The target is a GNAT family N-acetyltransferase from Thermoprotei.

Target sequence: MTEVVRRGSVYYVRFSDGSKAYLAFEIEGNVMKLLETYTPPRYRGKGYAKLLVERAIRDAKAQGLKVYPVCSYAVYYFIKNPSERDVLVSPLPGMSDEELEKLFKERIKEERQRKA

Starting nanobody (VHH), numbered sequentially along the chain: QVQLVESGGGLVQAGGSLRLSCAASERISSDNGMGWFRQAPGKEREFVAAIVERFGSTDYADSVKGRFTISRDNNKNTISLQMNSLKPEDTAVYYCAASPRSYAELFEDDVAHWGQGTQVTVSS

Backbone model:
Amino acid sequence: MTEVVRRGSVYYVRFSDGSKAYLAFEIEGNVMKLLETYTPPRYRGKGYAKLLVERAIRDAKAQGLKVYPVCSYAVYYFIKNPSERDVLVSPLPGMSDEELEKLFKERIKEERQRKA
Amino acid sequence: QVQLVESGGGLVQAGGSLRLSCAASERISSDNGMGWFRQAPGKEREFVAAIVERFGSTDYADSVKGRFTISRDNNKNTISLQMNSLKPEDTAVYYCAASPRSYAELFEDDVAHWGQGTQVTVSS
Repeated sequence: MTEVVRRGSVYYVRFSDGSKAYLAFEIEGNVMKLLETYTPPRYRGKGYAKLLVERAIRDAKAQGLKVYPVCSYAVYYFIKNPSERDVLVSPLPGMSDEELEKLFKERIKEERQRKA
Repeated sequence: QVQLVESGGGLVQAGGSLRLSCAASERISSDNGMGWFRQAPGKEREFVAAIVERFGSTDYADSVKGRFTISRDNNKNTISLQMNSLKPEDTAVYYCAASPRSYAELFEDDVAHWGQGTQVTVSS
């Protein structure tokens, strides 16, 4: 139940009730873009989004790709894990914590507006 | 309540083309996957193609890759499936589908809304 599966451009974990946590991504050139994360409400707070992002980073490193965080959770992950930032596409590895927090808030705002 | 209505089905000779359209009664977010499934007589419903407009992501079943093209027109709340080089094996009822998921690789259990279906018949 905690095994992350990749199918095409999505990483996911399928739960016994048939629902999924997932990370949608896209590879463009040498960059893996982390587009959208979702965890069903009953499974939130249990670390599934982290597992999905960690798997994507591992695969990106193995393939020599850089990572670009589009969705707010992906930005949040790199705020909380500074040691992983060198995998990010330039200029993101050099951004300060303050700059990343600003980016995170912008992505949250954008996501709320789309869901309005 | 979102309603999906398909059109463009019909009878066509093998090697021919058809264009299916699906109109949604309300705007569906560009974050959501929209696409097509099909069901041939006596077979399980299968994925054909889908698109997530915001990301430009598409996915196609192997059996239709290179022959079918999905597109979305956000201004008209429609998606289209251009079907070229049709084969008798493509004969099926084609269903429009909408999913709350942000990836194009749709599973049947991801679908929140189904259309009524439109018949496509490809004669040999």

All structures and binding outcomes below are computed predictions, not experimental measurements.

## Round 1: Y103I

Y103I puts a branched aliphatic side chain in place of a CDR3 tyrosine that rests on target V10 and Y22. The variant ranks worse, and the starting design remains the incumbent, the best so far. No reliable pose emerges, which suggests that hydrophobicity alone cannot replace the tyrosine's reach and flat surface.

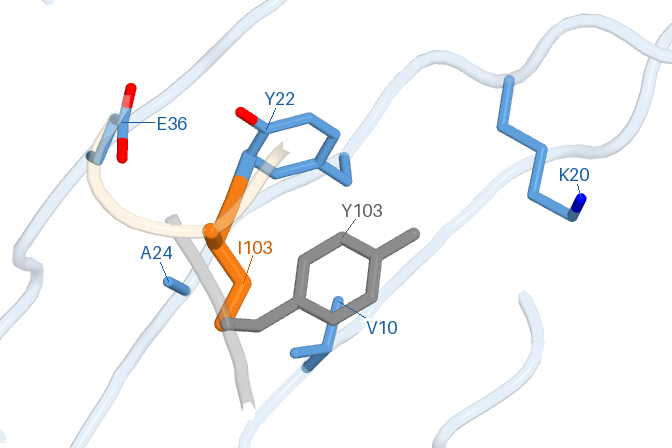
Y103I, with the old side chain in gray, the new one in orange and target V10, K20, Y22, A24 and E36 in blue. Throughout, dashed lines are the polar contacts of just the one model drawn; some don't hold up in repeat predictions, and the text doesn't count them.

## Round 2: D110S

D110S removes a CDR3 carboxylate that forms a salt bridge with target K20. The calculation disfavors the mutation and cannot place the binder with confidence. Serine can hydrogen bond but has no charge to offer the lysine, and the starting interface probably depends on that attraction.

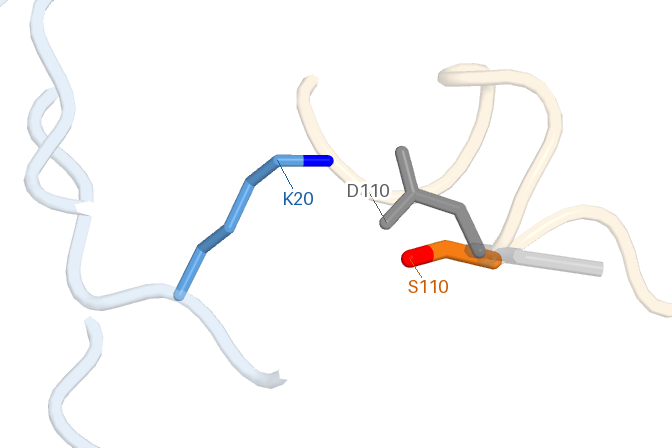
D110S beside target K20.

## Round 3: R54D

R54D reverses a charge in CDR2, where the arginine pairs with target E36 and lies against the similarly charged target R114. The variant is predicted to bind more weakly. Its pose is uncertain, but an acid facing E36 plausibly costs more than any attraction to R114 repays.

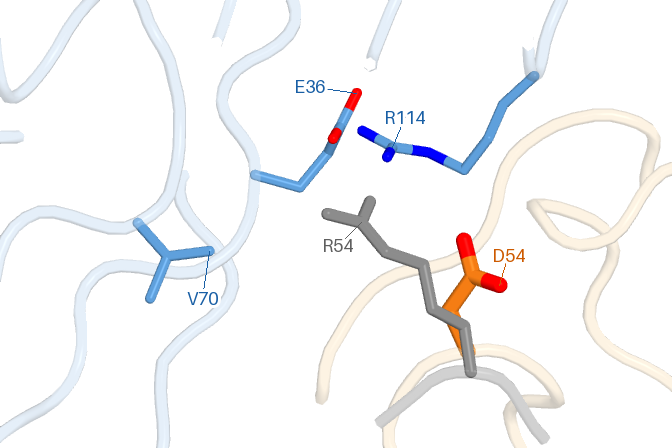
R54D overlaid on the earlier pose, with target E36, V70 and R114.

## Round 4: S102Y

S102Y enlarges a CDR3 serine that nestles against target Y22 and E36 and hydrogen bonds to Y22 through both backbone and side chain. This design ranks worse than the incumbent. It has no dependable pose, perhaps because a rigid ring cannot fit where the serine sits so close to the target.

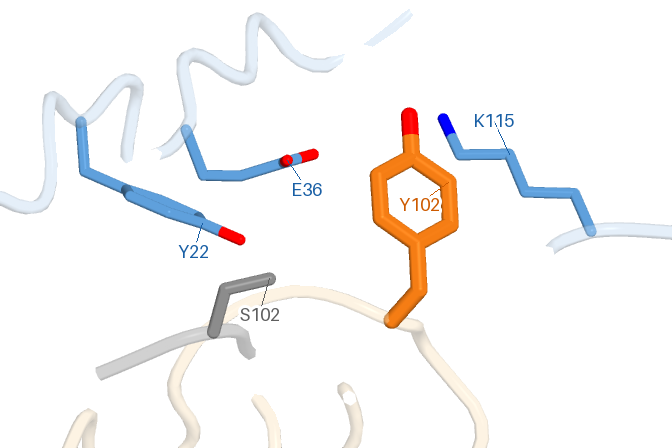
S102Y overlaid on the earlier pose, with target Y22, E36 and K115.

## Round 5: L106P

L106P introduces proline at a CDR3 position that only grazes target R7. The prediction is for weaker binding, with no settled placement. So light a contact hardly explains the loss. Proline restricts the backbone and removes its amide hydrogen, so an altered loop shape is the likelier cause.

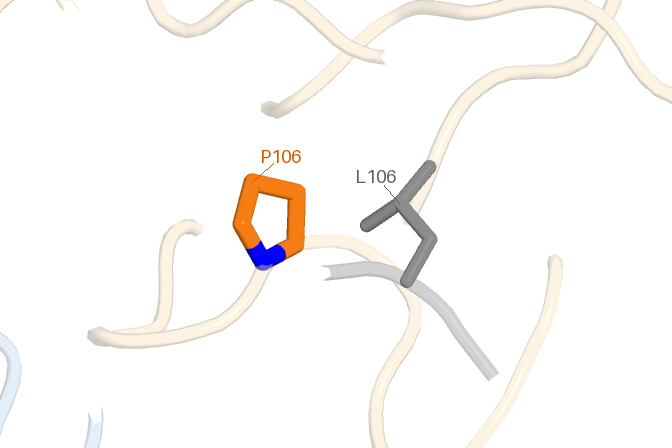
L106P overlaid on the earlier pose, with no target residue near enough to draw.

## Round 6: Y103E

Y103E exchanges the CDR3 ring lying on target V10 and Y22 for an acid. The mutation is disfavored, and the starting design is still the incumbent. The binder again lacks a trustworthy pose. Glutamate, like isoleucine, may cover this patch poorly, and its charge is ill suited to an aromatic face with target E36 nearby.

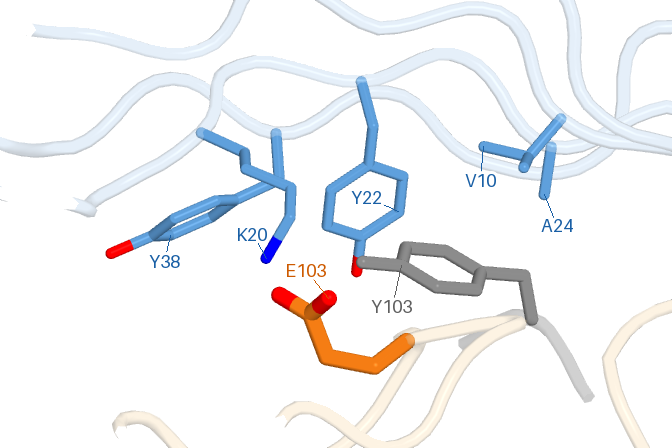
Y103E overlaid on the earlier pose, with target V10, K20, Y22, A24 and Y38.

## Round 7: E105V

E105V substitutes a small hydrophobic residue for a CDR3 glutamate that lies along target R7, G8 and S9, hydrogen bonding to the backbone and side chain of S9. The variant is predicted to bind far more tightly and becomes the incumbent.

The valine itself makes no lasting contact. Instead, binder D59 takes over the hydrogen bonds to S9, and binder F55 trades target E36 for V70. Target Y22 loses its contact with binder R101 and its bond to the backbone of binder S102. The benefit may lie in removing the glutamate, which frees S9 for a better placed partner in CDR2.

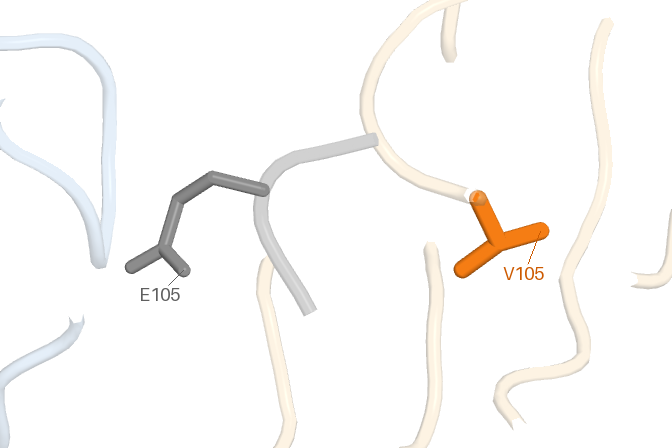
E105V with the old binder overlaid on the new pose and no target residue near enough to draw.

## Round 8: G56K

G56K adds a long cationic side chain at a CDR2 glycine that has no stable contact with the target. The ranking is essentially unchanged, so the incumbent stays. The lysine finds no partner either, which may explain the indifference, although neighboring F55 moves from target V70 back to E36.

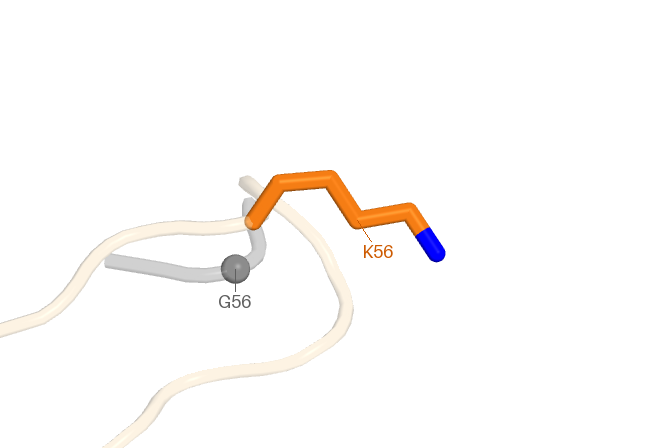
G56K, with no target residue within drawing range.

## Round 9: D31W

D31W replaces the CDR1 aspartate that forms a salt bridge with target R114. The variant ranks worse and is set aside. Tryptophan could in principle stack against an arginine, but here it makes no persistent contact, so an ion pair appears to be surrendered for nothing.

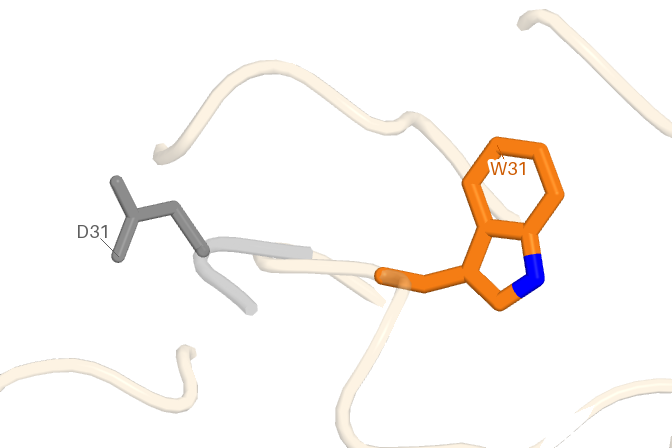
D31W with the old binder overlaid on the new pose and no target residue close enough to show.

## Round 10: S57R

S57R lengthens a CDR2 residue that just brushes target E26 and L35. The calculation favors the mutation, which joins E105V in the incumbent.

The arginine hydrogen bonds to the backbone and side chain of target S9, and the pose shifts. Framework D62 now pairs with target R6, while binder V105 settles onto target V10 and Y22. In exchange, binder D31, R101 and S102 give up their respective links to target R114, Y38 and E36. Arginine's reach seems to anchor the binder at the S9 loop, though the gain may belong to the whole rearrangement.

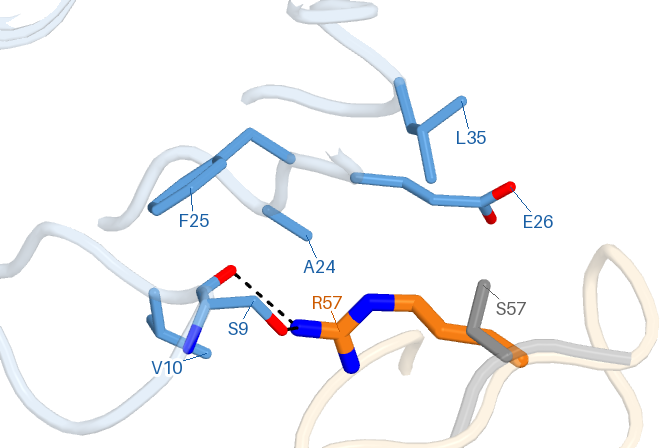
S57R among target S9, V10, A24, F25, E26 and L35.

## Round 11: L106Y

L106Y places an aromatic ring on a CDR3 residue whose backbone now hydrogen bonds to target R7. Predicted binding is far weaker, and no credible pose is found. Tyrosine could make the same backbone bond, so its bulk may be disturbing the loop. Together with the proline result, this suggests that leucine supports a particular CDR3 shape.

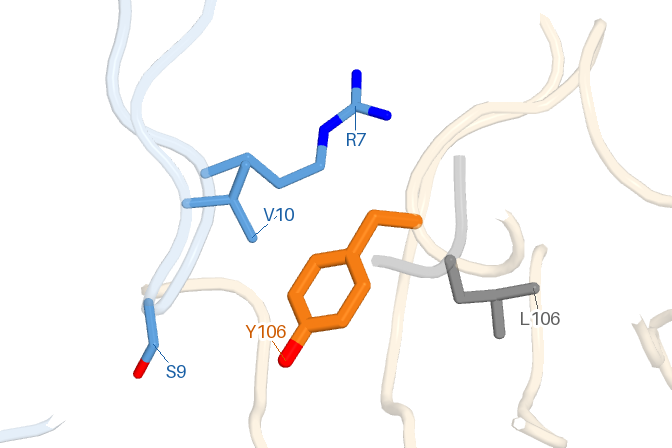
L106Y near target R7, S9 and V10.

## Round 12: D59N

D59N neutralizes a CDR2 aspartate that forms a salt bridge with target R7 and hydrogen bonds to the backbone and side chain of target S9. The design ranks far worse.

Asparagine only skims those residues, and binder R57 loses its bonds to S9 as well. Binder A104 gains contact with target Y22 and binder D110 regains target K20, without making up the difference. The carboxylate probably organizes this polar cluster in a way that a neutral amide of similar size cannot.

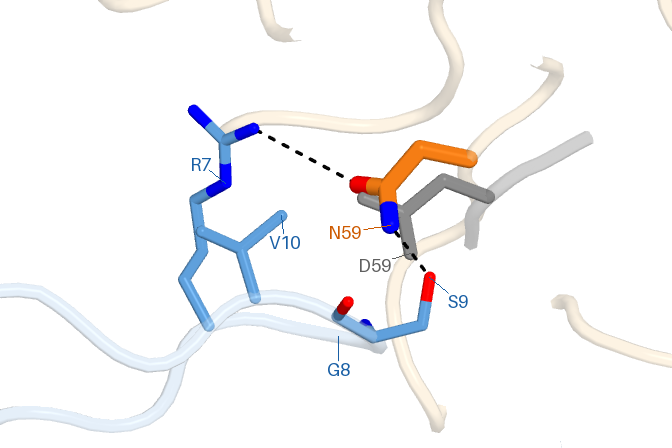
D59N beside target R7, G8, S9 and V10.

## Round 13: R54K

R54K keeps the positive charge of the CDR2 arginine that pairs with target E36 and leans on target R114. The mutation is strongly disfavored. Lysine preserves the salt bridge and remains near the like charge of R114, but no longer lies against that residue. Flat guanidinium groups can stack despite their charges, so arginine's shape may supply something that both lysine and aspartate lack.

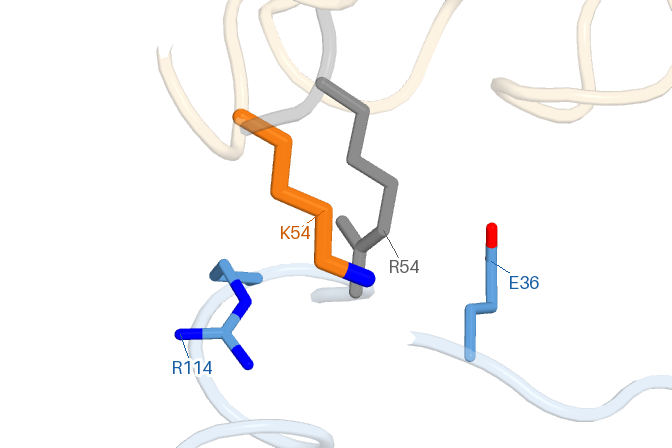
R54K with target E36 and R114.

## Round 14: F107P

F107P removes a CDR3 phenyl ring seated against target Y12, K20 and Y22. The variant is expected to bind far more weakly and cannot be positioned reliably. Aromatic rings and a lysine's hydrocarbon stem make a natural seat for phenylalanine. Proline likely leaves that seat empty while also constraining the loop, and this round cannot separate the two effects.

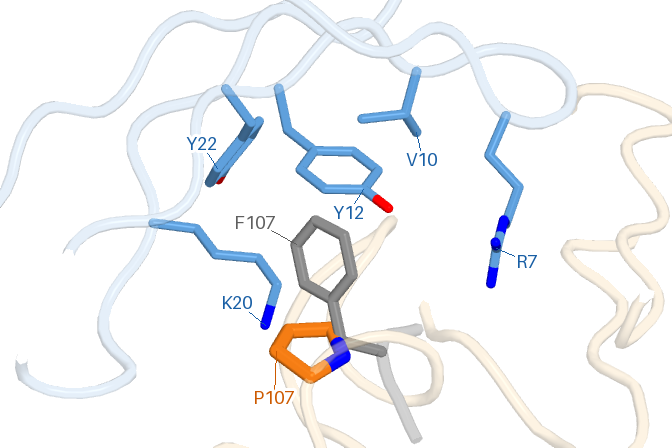
F107P among target R7, V10, Y12, K20 and Y22.

## Round 15: Y103R

Y103R changes the CDR3 tyrosine, which in the present pose has only glancing contact with target Y22. The design ranks better and becomes the incumbent, retaining E105V and S57R.

The arginine lies against target Y22 and Y38. Elsewhere, binder R57 bonds to the backbone of target F25, the backbone of binder A104 bonds to target E36, and binder F107 reaches target R7. A long side chain with a flat, cationic tip plausibly suits these tyrosines. Isoleucine and glutamate lack that combination, although they were tried before the pose shifted.

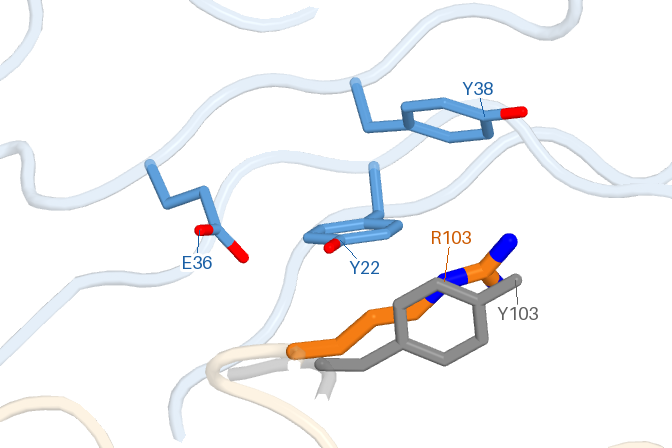
Y103R with target Y22, E36 and Y38.

## Round 16: N32Y

N32Y installs a ring at a CDR1 position that has no sustained contact with the target. Predicted binding stays about level, and the mutation is not kept. The tyrosine also fails to engage, presumably because it sits too far from the target surface.

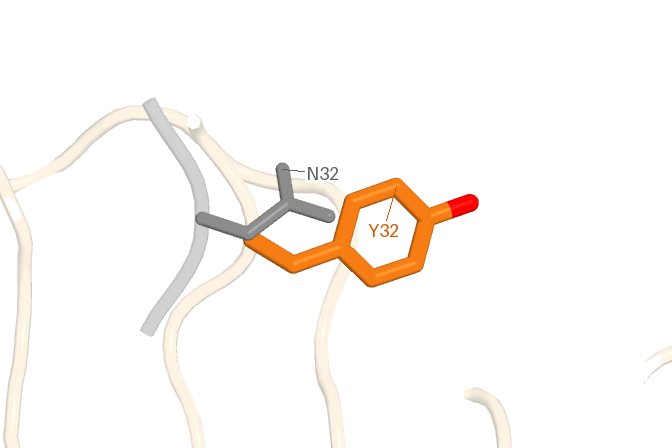
N32Y, with no target residue close enough to show.

## Round 17: G56K

G56K returns on an incumbent that now carries S57R and Y103R, with the CDR2 glycine still making no stable contact. This time the variant ranks worse.

The lysine remains unpartnered, but binder R54, F55 and R57 lose their respective contacts with target E36, L35 and the F25 backbone. With R57 engaged, the loop may need glycine's flexibility more, or may tolerate another positive charge less. Either would explain why the same mutation is neutral in the earlier setting.

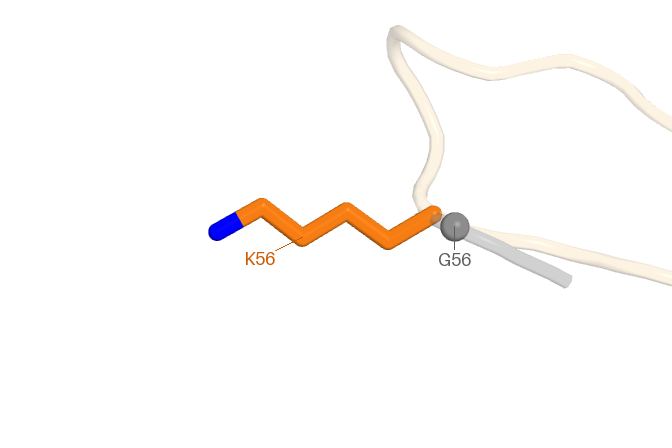
G56K, again with no target residue within drawing range.

## Round 18: S102R

S102R alters a CDR3 serine that by now has no regular contact with the target. The calculation shows no clear preference, and the incumbent stands. The arginine merely brushes target R114, K115 and A116. Having left its close fit against target Y22, this position may have more room than when tyrosine was tried, but little to gain.

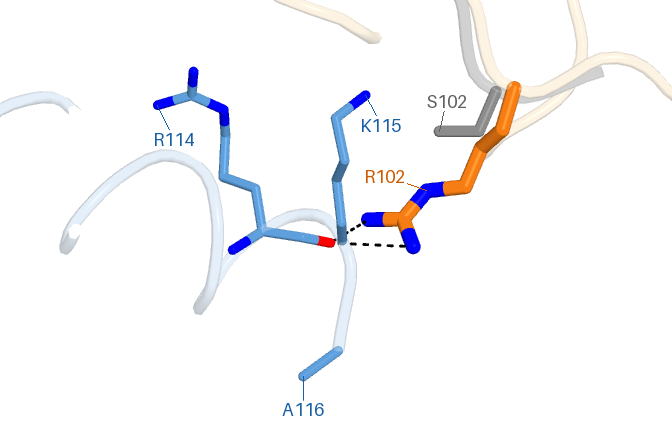
S102R near target R114, K115 and A116.

## What the target wants

The best design combines E105V, S57R and Y103R. It ranks far better than the starting nanobody, and its interface is predicted with confidence.

Final sequence: QVQLVESGGGLVQAGGSLRLSCAASERISSDNGMGWFRQAPGKEREFVAAIVERFGRTDYADSVKGRFTISRDNNKNTISLQMNSLKPEDTAVYYCAASPRSRAVLFEDDVAHWGQGTQVTVSS

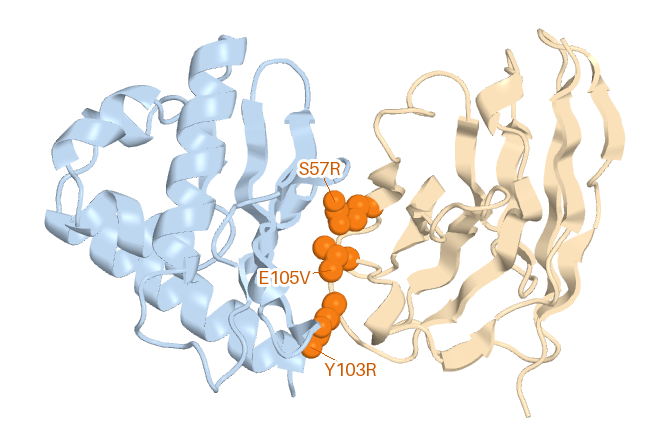
The final complex, with the target in pale blue, the binder in pale orange and the side chains that differ from the start as orange spheres.

The predictions favor a polar grip on target S9, made by an aspartate at binder position 59 and an arginine at 57, which also reaches the backbone of target F25. In the same CDR2 loop, they prefer arginine at 54 opposite target E36, with F55 resting on target L35.

In CDR3, the favored side chains cover the target's aromatic strand surface. Arginine at 103 meets target Y22 and Y38, valine at 105 covers target V10 and Y22, and phenylalanine at 107 spans target R7, V10, Y12, K20 and Y22. Leucine is preferred at 106, whose backbone bonds to target R7. Binder D109 pairs with target R14 and K20, framework D62 pairs with target R6, and framework F47 rests on target R7, though no round tests these residues.

The calculation disfavors proline at binder positions 106 and 107, tyrosine at 106 and, once R57 and R103 are present, lysine at 56. In the earlier poses, it also disfavors glutamate at 103 or 105, isoleucine at 103, tyrosine at 102 and the loss of paired acids at 31 and 110. Enlarging residues that have no partner brings no predicted gain. Even the conservative swaps D59N and R54K carry large predicted penalties, so both charge and shape are worth preserving at the positions that carry the interface.